# Side-chain edits in a minibinder against a Bipolaris Ecp2-like protein

A surface built mostly from strands and loops poses a mixed chemical problem: a binder must cover aromatic and aliphatic side chains while satisfying the backbone groups and charges that lie among them. The target here, an Ecp2 effector protein-like domain-containing protein from Bipolaris, presents such a surface to a 71-residue minibinder. All structures and statements about binding below come from computation, not from experiment.

Target sequence: MRFSTPVIVASLAASAVAAPTSPAPRSMLEKRLNYCGATTFINNSSGGSPWIADCQTLFDRIAGDGSWFVEPQQKRIASWGTCEFGARTVNNVITTIGNEDVRDLTRDAIARFAWQGRVGASGIVDCGPQQNVKVWWGVYHT

Starting binder sequence: QLLLKFSLKEILDIFRKYLKEQGYSDEEIEKYVKKFKSNGHIFQELLVELGGEPTEEKLVEAFAKFVKAVQ

Co-folded model of the target and the binder:
């Protein structure tokens, strides 16, 4: 039994994006940019790690984007210069990671693991509408 | 969880077929596929709302709602 019980969902509504945040109907164009919750952190900083400046630019540039599918196969979610944020699901499932999830993880990785102007990080984060799909994420050199 | 029976490639193949059957041009299909890849959270919420087993029929129902949501 793999499907979770119902979440609070807006009914399919007209294309307007300014729907209320309550259970009332809202536009399906309203994006939820944060679809992950708790994460672990592993320090991977090394001389092969990306420059923090590139990771900060990656953070700045992905503001306002939607989400990405995450698959069992490792894939690039976003990158800039030497810095790549990538992810895979731990199990044979797919899920999504949102704009603010990637930003939060990248920012927190920098804050935790900055080393000699570089940063390397990884962890396992719970993602998806019910935050029950484990995603192995990383910040690493392109 | 919800999508164990289908890889993303399989879901995209079915989505492209659905769009073709609805009469969209190749250009329009690629536009919607791009929107789908960047808005997976909408699609997942639609699948949860529909409930039941993750069959191809459920995927197609969710695709129809997704297209209306991102027009």
């Amino acid at each position: 039994m793999r499907f979770s019980t119902p979440v609070i969902v807006a009914s399919l509504a007209a294309s307007a994006v300014a729907a209320p945040t309550s259970p009332a109907p809202r536009s399906m164009l309203e994006k939820r940019l944060n679809y992950c919750g708790a994460t672990t952190f592993i320090n991977n900083s090394s001389g092969g790690s990306p420059w923090i400046a590139d990771c900060q630019t990656l953070f700045d540039r992905i503001a306002g984007d939607g989400s990405w599918f995450v698959e069992p196969q490792q894939k690039r979610i976003a990158s800039w210069g030497t810095c790549e944020f990538g992810a895979r699901t731990v199990n044979n499932v797919i899920t999504t990671i949102g704009n603010e999830d990637v930003r939060d993880l990248t920012r927190d990785a920098i804050a935790r693991f900055a080393w000699q102007g570089r940063v390397g990080a990884s962890g396992i984060v719970d993602c998806g509408p019910q935050q029950n799909v484990k995603v192995w994420w990383g910040v690493y050199h392109t | 969880q919800l999508l164990l029976k289908f890889s993303l490639k399989e879901i995209l193949d079915i989505f492209r077929k659905y769009l073709k059957e609805q009469g969209y041009s190749d250009e329009e299909i690629e536009k919607y596929v791009k929107k789908f890849k960047s808005n997976g959270h909408i699609f997942q919420e639609l699948l949860v709302e529909l409930g039941g087993e993750p069959t191809e029929e459920k995927l197609v129902e969710a695709f129809a709602k997704f297209v209306k949501a991102v027009q």

Each step edits the best design so far, called the reference, and is compared with it. Target residues are labelled as such, and all others belong to the binder.

## 1. N39Y, H41L and V48L

Together, N39Y, H41L and V48L in helix 2 give a predicted loss. In the reference, H41 lies against target Y35 and hydrogen-bonds to target S67, while N39 and V48 make only marginal contact. The variant cannot be placed reliably on the target. Losing the polar histidine ring is a plausible cause, but the edits cannot be separated.

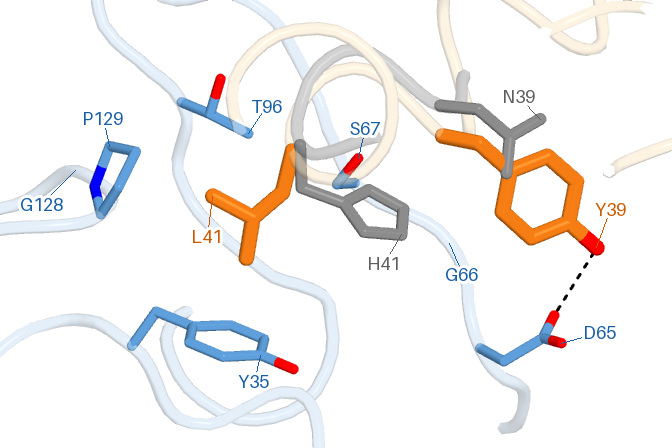
H41L and N39Y near target Y35, S67 and T96, with old side chains in gray, new ones in orange and target residues in blue. Here and below, any dashes link polar atoms that lie close in one sampled model; some don't hold up in repeat predictions, and the text doesn't count them.

## 2. L8I

L8I, in helix 1, is predicted to weaken binding. L8 rests against target F69 and E71, whereas the isoleucine variant has no dependable bound model. Since both residues are similarly hydrophobic, side-chain shape probably matters here.

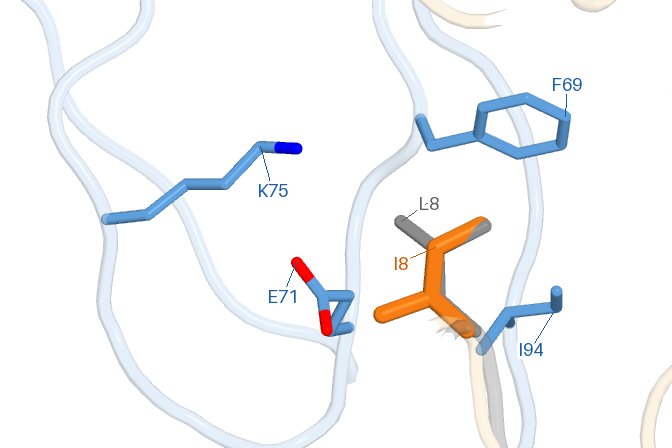
L8I near target F69, E71, K75 and I94, with the variant laid onto the earlier design's pose.

## 3. L3K, S38R and Q44M

The combination of L3K in the N-terminal loop with S38R and Q44M in helix 2 gives a large predicted gain. The binder shifts, and R38 keeps the serine's backbone pairing with target S67 while adding further hydrogen bonding there and contact with target W68. M44 gives up the glutamine's hydrogen bonds to target T96 but stays against target P129. K3 loses the leucine's contact with target I94 and only grazes target N132.

This step alone cannot apportion the credit. All three edits enter the reference.

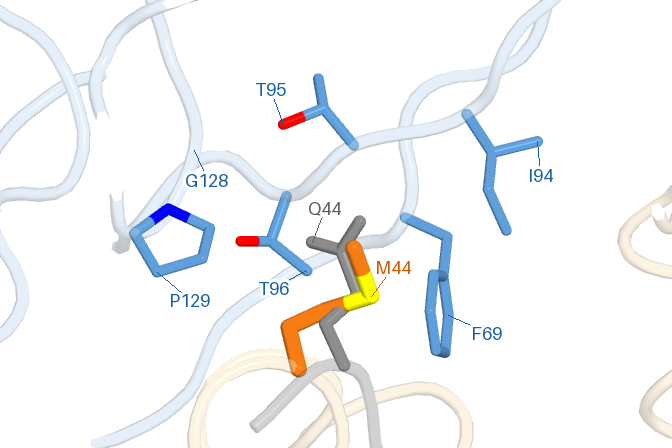
Q44M beside target F69, I94, T96 and P129.

## 4. R38S

With the reversion R38S, predicted binding is reduced. Serine preserves the backbone pairing with target S67 but loses the side-chain hydrogen bond to that residue's backbone and the contact with target W68. This isolates a contribution from arginine, plausibly through its reach to the indole ring, and R38 stays.

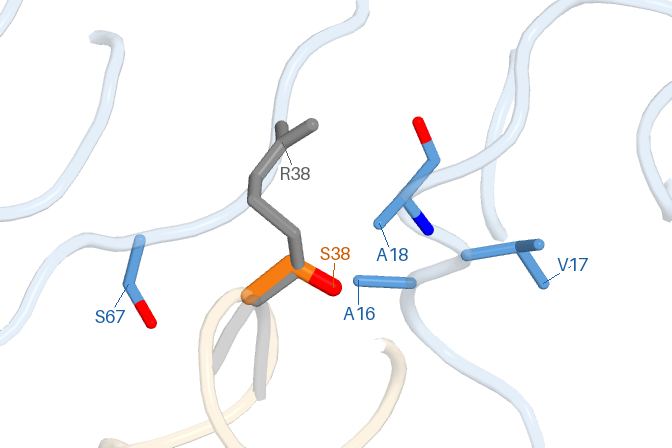
R38S with target A16, V17, A18 and S67, the old binder laid onto the new pose.

## 5. L2T

L2T, in the N-terminal loop, is disfavored by the calculation. The backbone hydrogen bond to target Q130 survives, but the binder moves. Q1 loses its hydrogen bond to target N132 and I42 its packing against target M28, while N39 gains a hydrogen bond to target K31. The cost may therefore arise indirectly, from the repositioning.

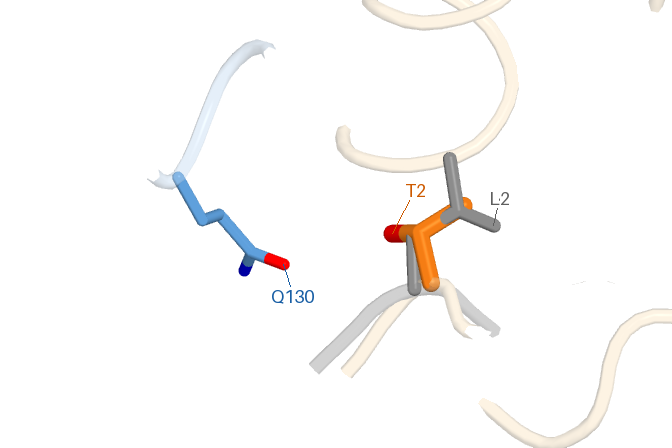
L2T beside target Q130.

## 6. I11L

Predicted binding is improved by I11L in helix 1. Isoleucine only brushes target I94, whereas leucine settles against target F69, joining L8 and F36 around that ring. Moving the branch one carbon outward appears to give a better nonpolar fit. Elsewhere, K3 gains a hydrogen bond to the backbone of target N132, and R38 comes against target D65. The edit is carried forward.

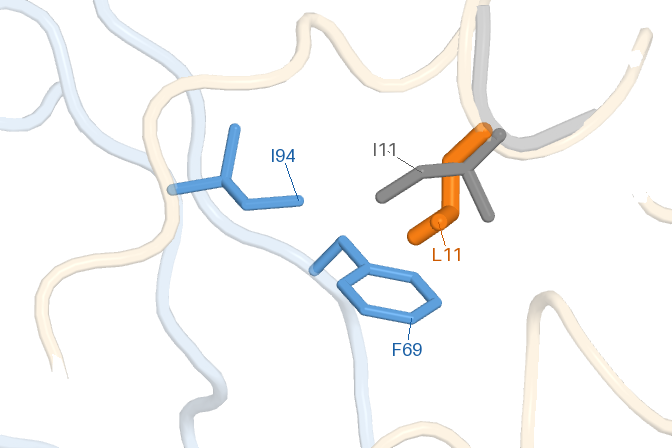
I11L beside target F69 and I94.

## 7. I42G

I42G, in helix 2, produces a large predicted loss. I42 makes only glancing contact with target M28, and glycine makes no lasting contact. L2 and K3 lose hydrogen bonds to target N132, although R38 and H41 gain others. So small a direct contact hardly explains the result; glycine may instead destabilize the helix that presents H41 and M44.

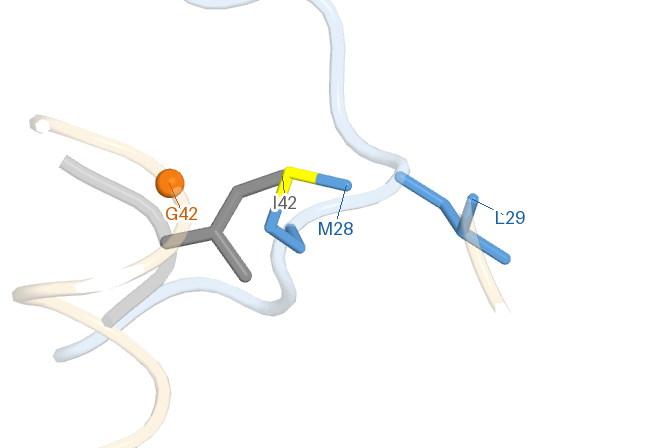
I42G near target M28 and L29.

## 8. L8H

Predicted affinity is much lower with L8H. Histidine still lies against target F69 and E71 and adds a backbone hydrogen bond to the latter. However, the binder shifts, and L2 and K3 lose their hydrogen bonds to target N132. A flat, polar ring seems a poor substitute for leucine even when it touches the same neighbors.

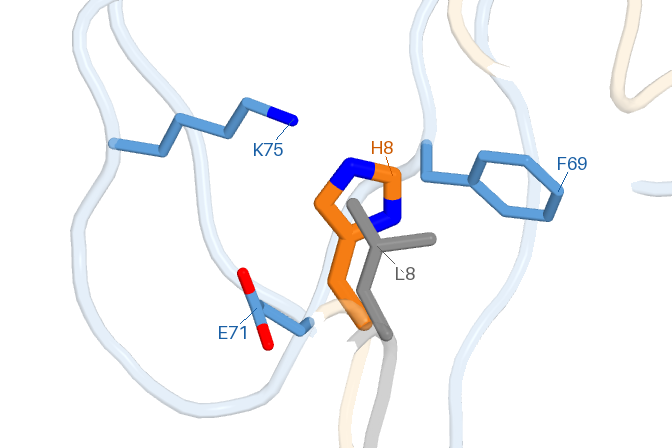
L8H near target F69, E71 and K75, with the old binder laid onto the new pose.

## 9. E45F

E45F, in helix 2, leaves predicted binding essentially unchanged. Glutamate contacts and hydrogen-bonds to target Y35, while phenylalanine leans on target R32 in a shifted pose. R38 meanwhile trades its salt bridge with target D65 for a hydrogen bond to target N99. These and other exchanges apparently balance, and the reference keeps E45.

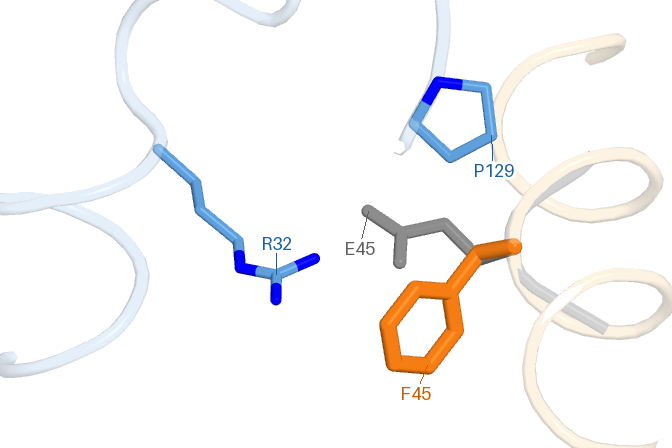
E45F near target R32 and P129, with the old binder laid onto the new pose.

## 10. L2Y, L8Q and R38M

As a set, L2Y, L8Q and R38M are strongly disfavored by the calculation. Y2 retains the backbone hydrogen bond to target Q130 but not that to target N132. Q8 remains against target F69 and forms hydrogen bonds to target E71 and K75. M38 keeps its backbone bonding to target S67 but loses the arginine's contacts with target D65 and W68. The new polar contacts evidently do not compensate, though no single edit can be blamed.

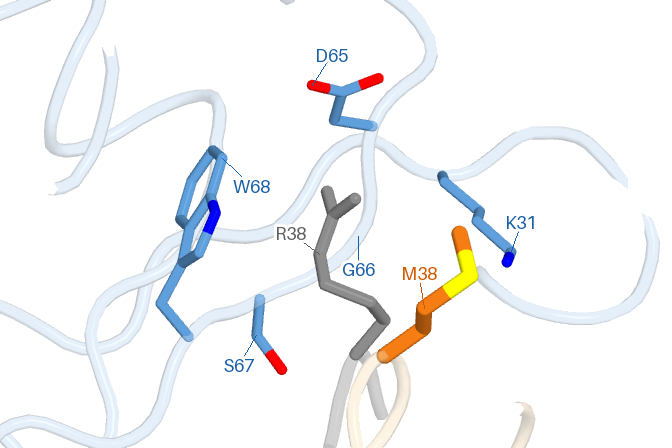
R38M among target K31, D65, S67 and W68.

## 11. R38I

R38I is predicted to weaken binding greatly. Contacts with target D65 and W68 disappear, and isoleucine only skims target K31 and S67. As the binder moves, positions 38, 40 and 41 all lose backbone hydrogen bonding to target S67. The edit thus seems both to remove a useful side chain and to unseat the neighboring segment.

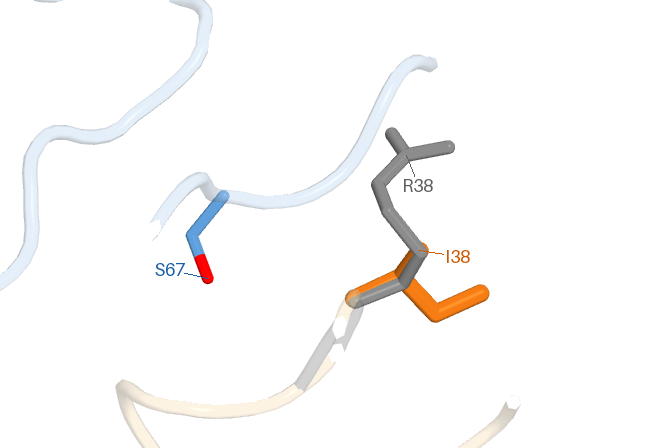
R38I near target S67, with the old binder laid onto the new pose.

## 12. L4Y

A large predicted loss follows L4Y in the N-terminal loop. L4 engages target I94 through both backbone pairing and nonpolar contact, while tyrosine finds no stable partner. Q1 also lets go of target N132, and L2 of target Q130. The larger ring probably cannot fit where leucine does, so the loop loosens.

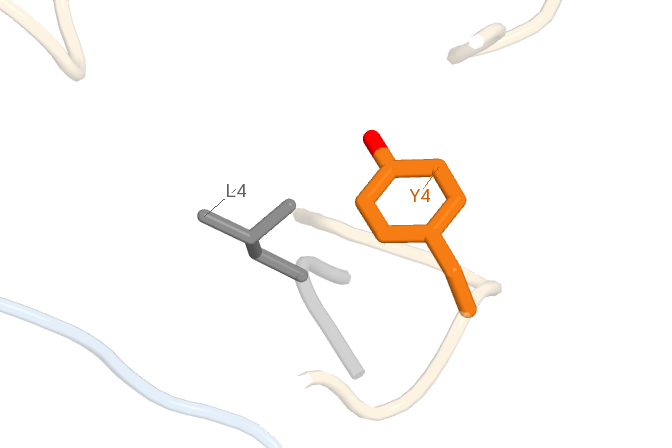
L4Y with the old binder laid onto the new pose and no target residue close enough to be drawn.

## 13. Q1N, F36H and I42L

With Q1N at the N terminus and F36H and I42L in helix 2, predicted binding is sharply reduced. In the reference, Q1 hydrogen-bonds to target N132, F36 sits against target F69, and I42 grazes target M28. The variant yields no trustworthy pose. A shorter amide or a more polar ring could each be costly, but the individual effects are unresolved.

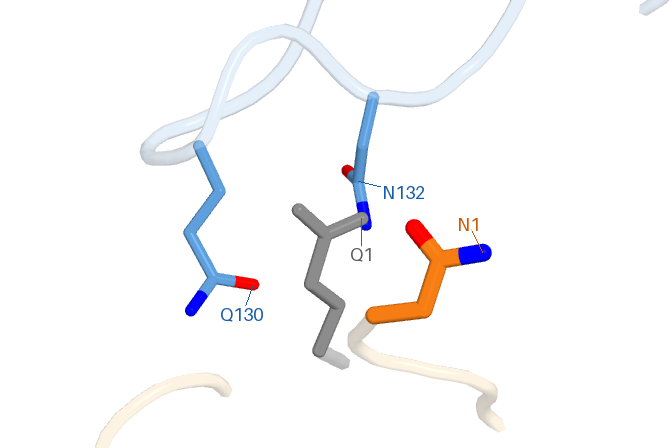
Q1N near target Q130 and N132, with the variant laid onto the earlier design's pose.

## 14. R38V

Predicted affinity is far lower with R38V. Valine retains the backbone pairing with target S67 but none of the arginine's other interactions with target D65, S67 or W68. Backbone pairing alone therefore appears insufficient. Valine and isoleucine both branch at the β carbon, which may also suit this helical position poorly.

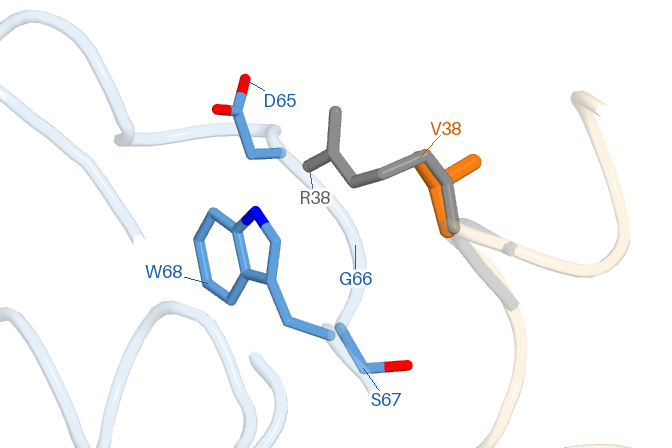
R38V beside target D65, G66, S67 and W68.

## 15. K37F

K37F, in helix 2, brings a large predicted loss. Lysine lightly touches target S67, W68 and F69, and phenylalanine only the first of these. R38 loses its salt bridge with target D65, while L11 gains contact with target I94. That bridge also vanishes without penalty in step 9, so the contacts do not explain the result well.

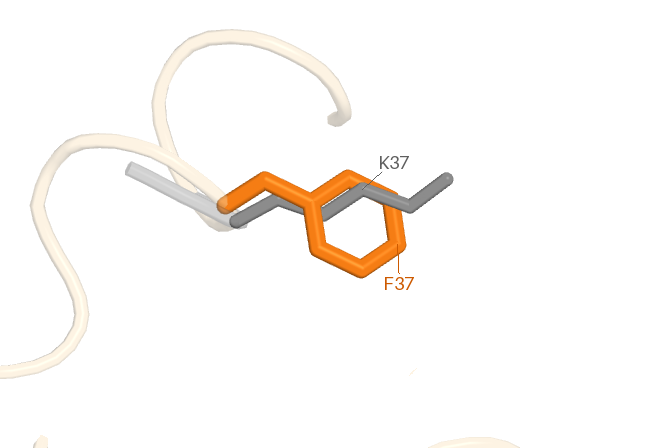
K37F with the old binder laid onto the new pose and no target residue near enough to be drawn.

## 16. R38Y

Predicted binding is about unchanged by R38Y. Tyrosine keeps the backbone pairing with target S67 and the contact with target W68, but lacks the salt bridge to target D65 and the additional hydrogen bonds. Of the residues tried here, only arginine and tyrosine lie against that tryptophan, suggesting that a long side chain with a planar end matters more than charge. The reference retains R38.

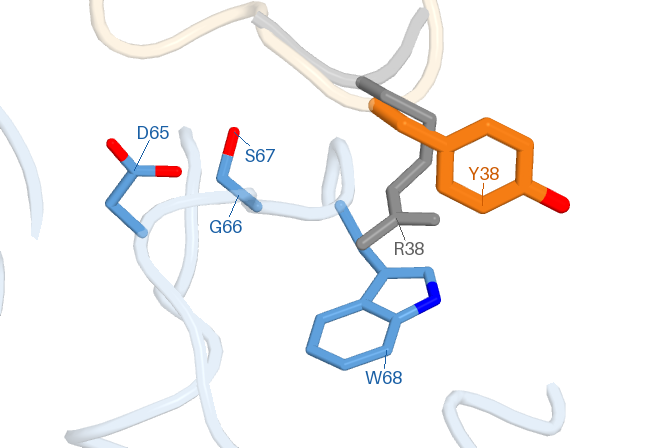
R38Y beside target D65, G66, S67 and W68.

## 17. F6I

F6I, in the loop before helix 1, is predicted to strengthen binding. Both side chains make only slight contact with target I94, so the benefit is probably indirect. The binder shifts, bringing H41 against target G66 and into a hydrogen bond with the backbone of target D65. R38 gains a hydrogen bond to target N99 while giving up its contacts with target D65 and a backbone hydrogen bond to target S67. The smaller residue may allow a better seating overall, and it joins the reference.

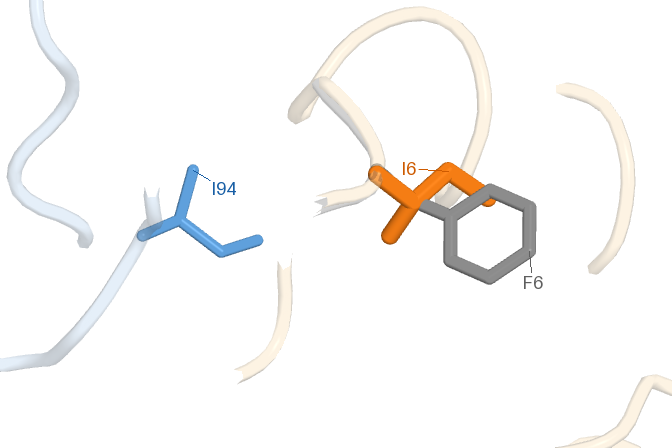
F6I near target I94.

## 18. L4V, L8P and E49R

Combined, L4V, L8P and E49R are predicted to weaken binding severely. The first two replace leucines that contact target I94 and target F69, respectively, whereas E49 in helix 2 has no persistent target contact. No reliable bound arrangement emerges. Valine is shorter than leucine and proline may distort helix 1, but neither explanation is tested separately.

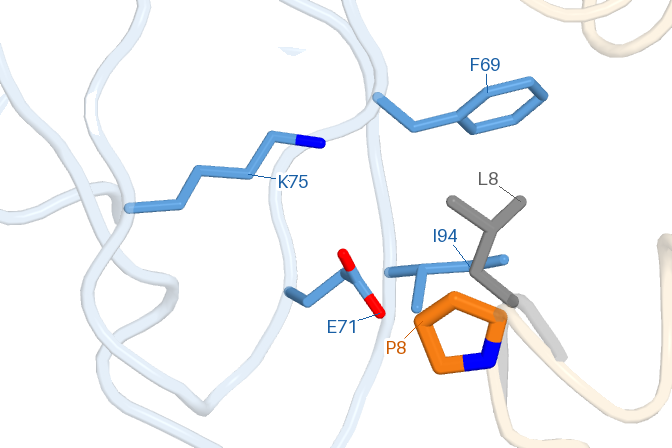
L8P near target F69, E71, K75 and I94, with the variant laid onto the earlier design's pose.

## 19. K3I, K65M and K68E

Taken together, K3I, K65M and K68E are neutral in the calculation. I3 rests on target V93 as K3 does, consistent with a contact that needs only an aliphatic chain. Binder positions 65 and 68, in helix 3, make no sustained contact with the target before or after. The edits are not carried forward.

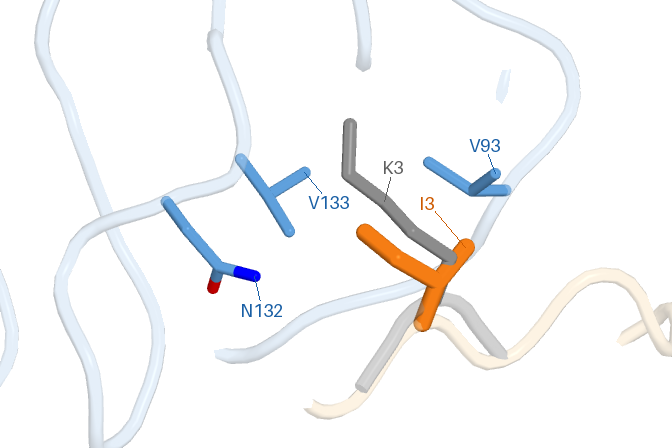
K3I near target V93, N132 and V133.

## The resulting design

The best design is the reference from step 17, carrying L3K, F6I, I11L, S38R and Q44M. It shows a large predicted gain over the start, and its interface is modelled with confidence.

Final binder sequence: QLKLKISLKELLDIFRKYLKEQGYSDEEIEKYVKKFKRNGHIFMELLVELGGEPTEEKLVEAFAKFVKAVQ

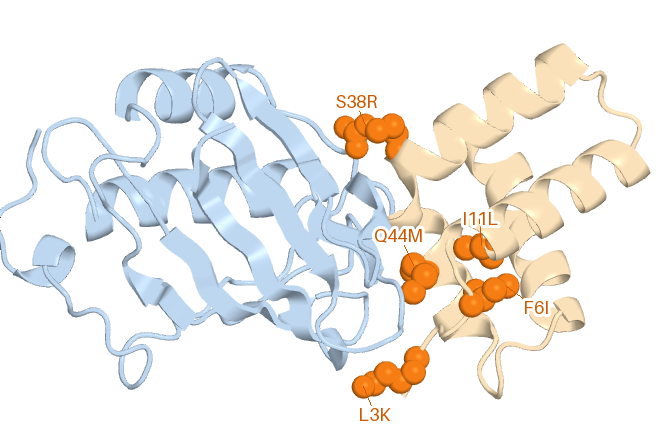
The whole final complex, with the target in pale blue, the binder in pale orange and side chains that differ from the start as orange spheres.

## What the target wants from a binder

The predictions favor nonpolar side chains around target F69, supplied by L8, L11 and F36. Shape matters: leucine is preferred to isoleucine at both 8 and 11, and to histidine at 8. In the N-terminal loop, they favor leucine over tyrosine at 4, against target I94, and isoleucine over phenylalanine at 6. Leucine is preferred to threonine at 2, where the chain hydrogen-bonds to target Q130 and N132.

In helix 2, the favored arrangement holds R38, G40 and H41 in hydrogen-bonding contact with target S67. Position 38 does best with a long, planar-ended side chain that reaches target W68, either arginine or tyrosine, and a salt bridge to target D65 appears dispensable. M44 and V48 cover target P129, though their individual contributions, like those of F36 and H41, are not isolated.

Positions 3, 45, 65 and 68 tolerate the edits tried. The predictions argue against small or β-branched residues at 38, and against phenylalanine at 37 or glycine at 42, even though those last two positions scarcely meet the target.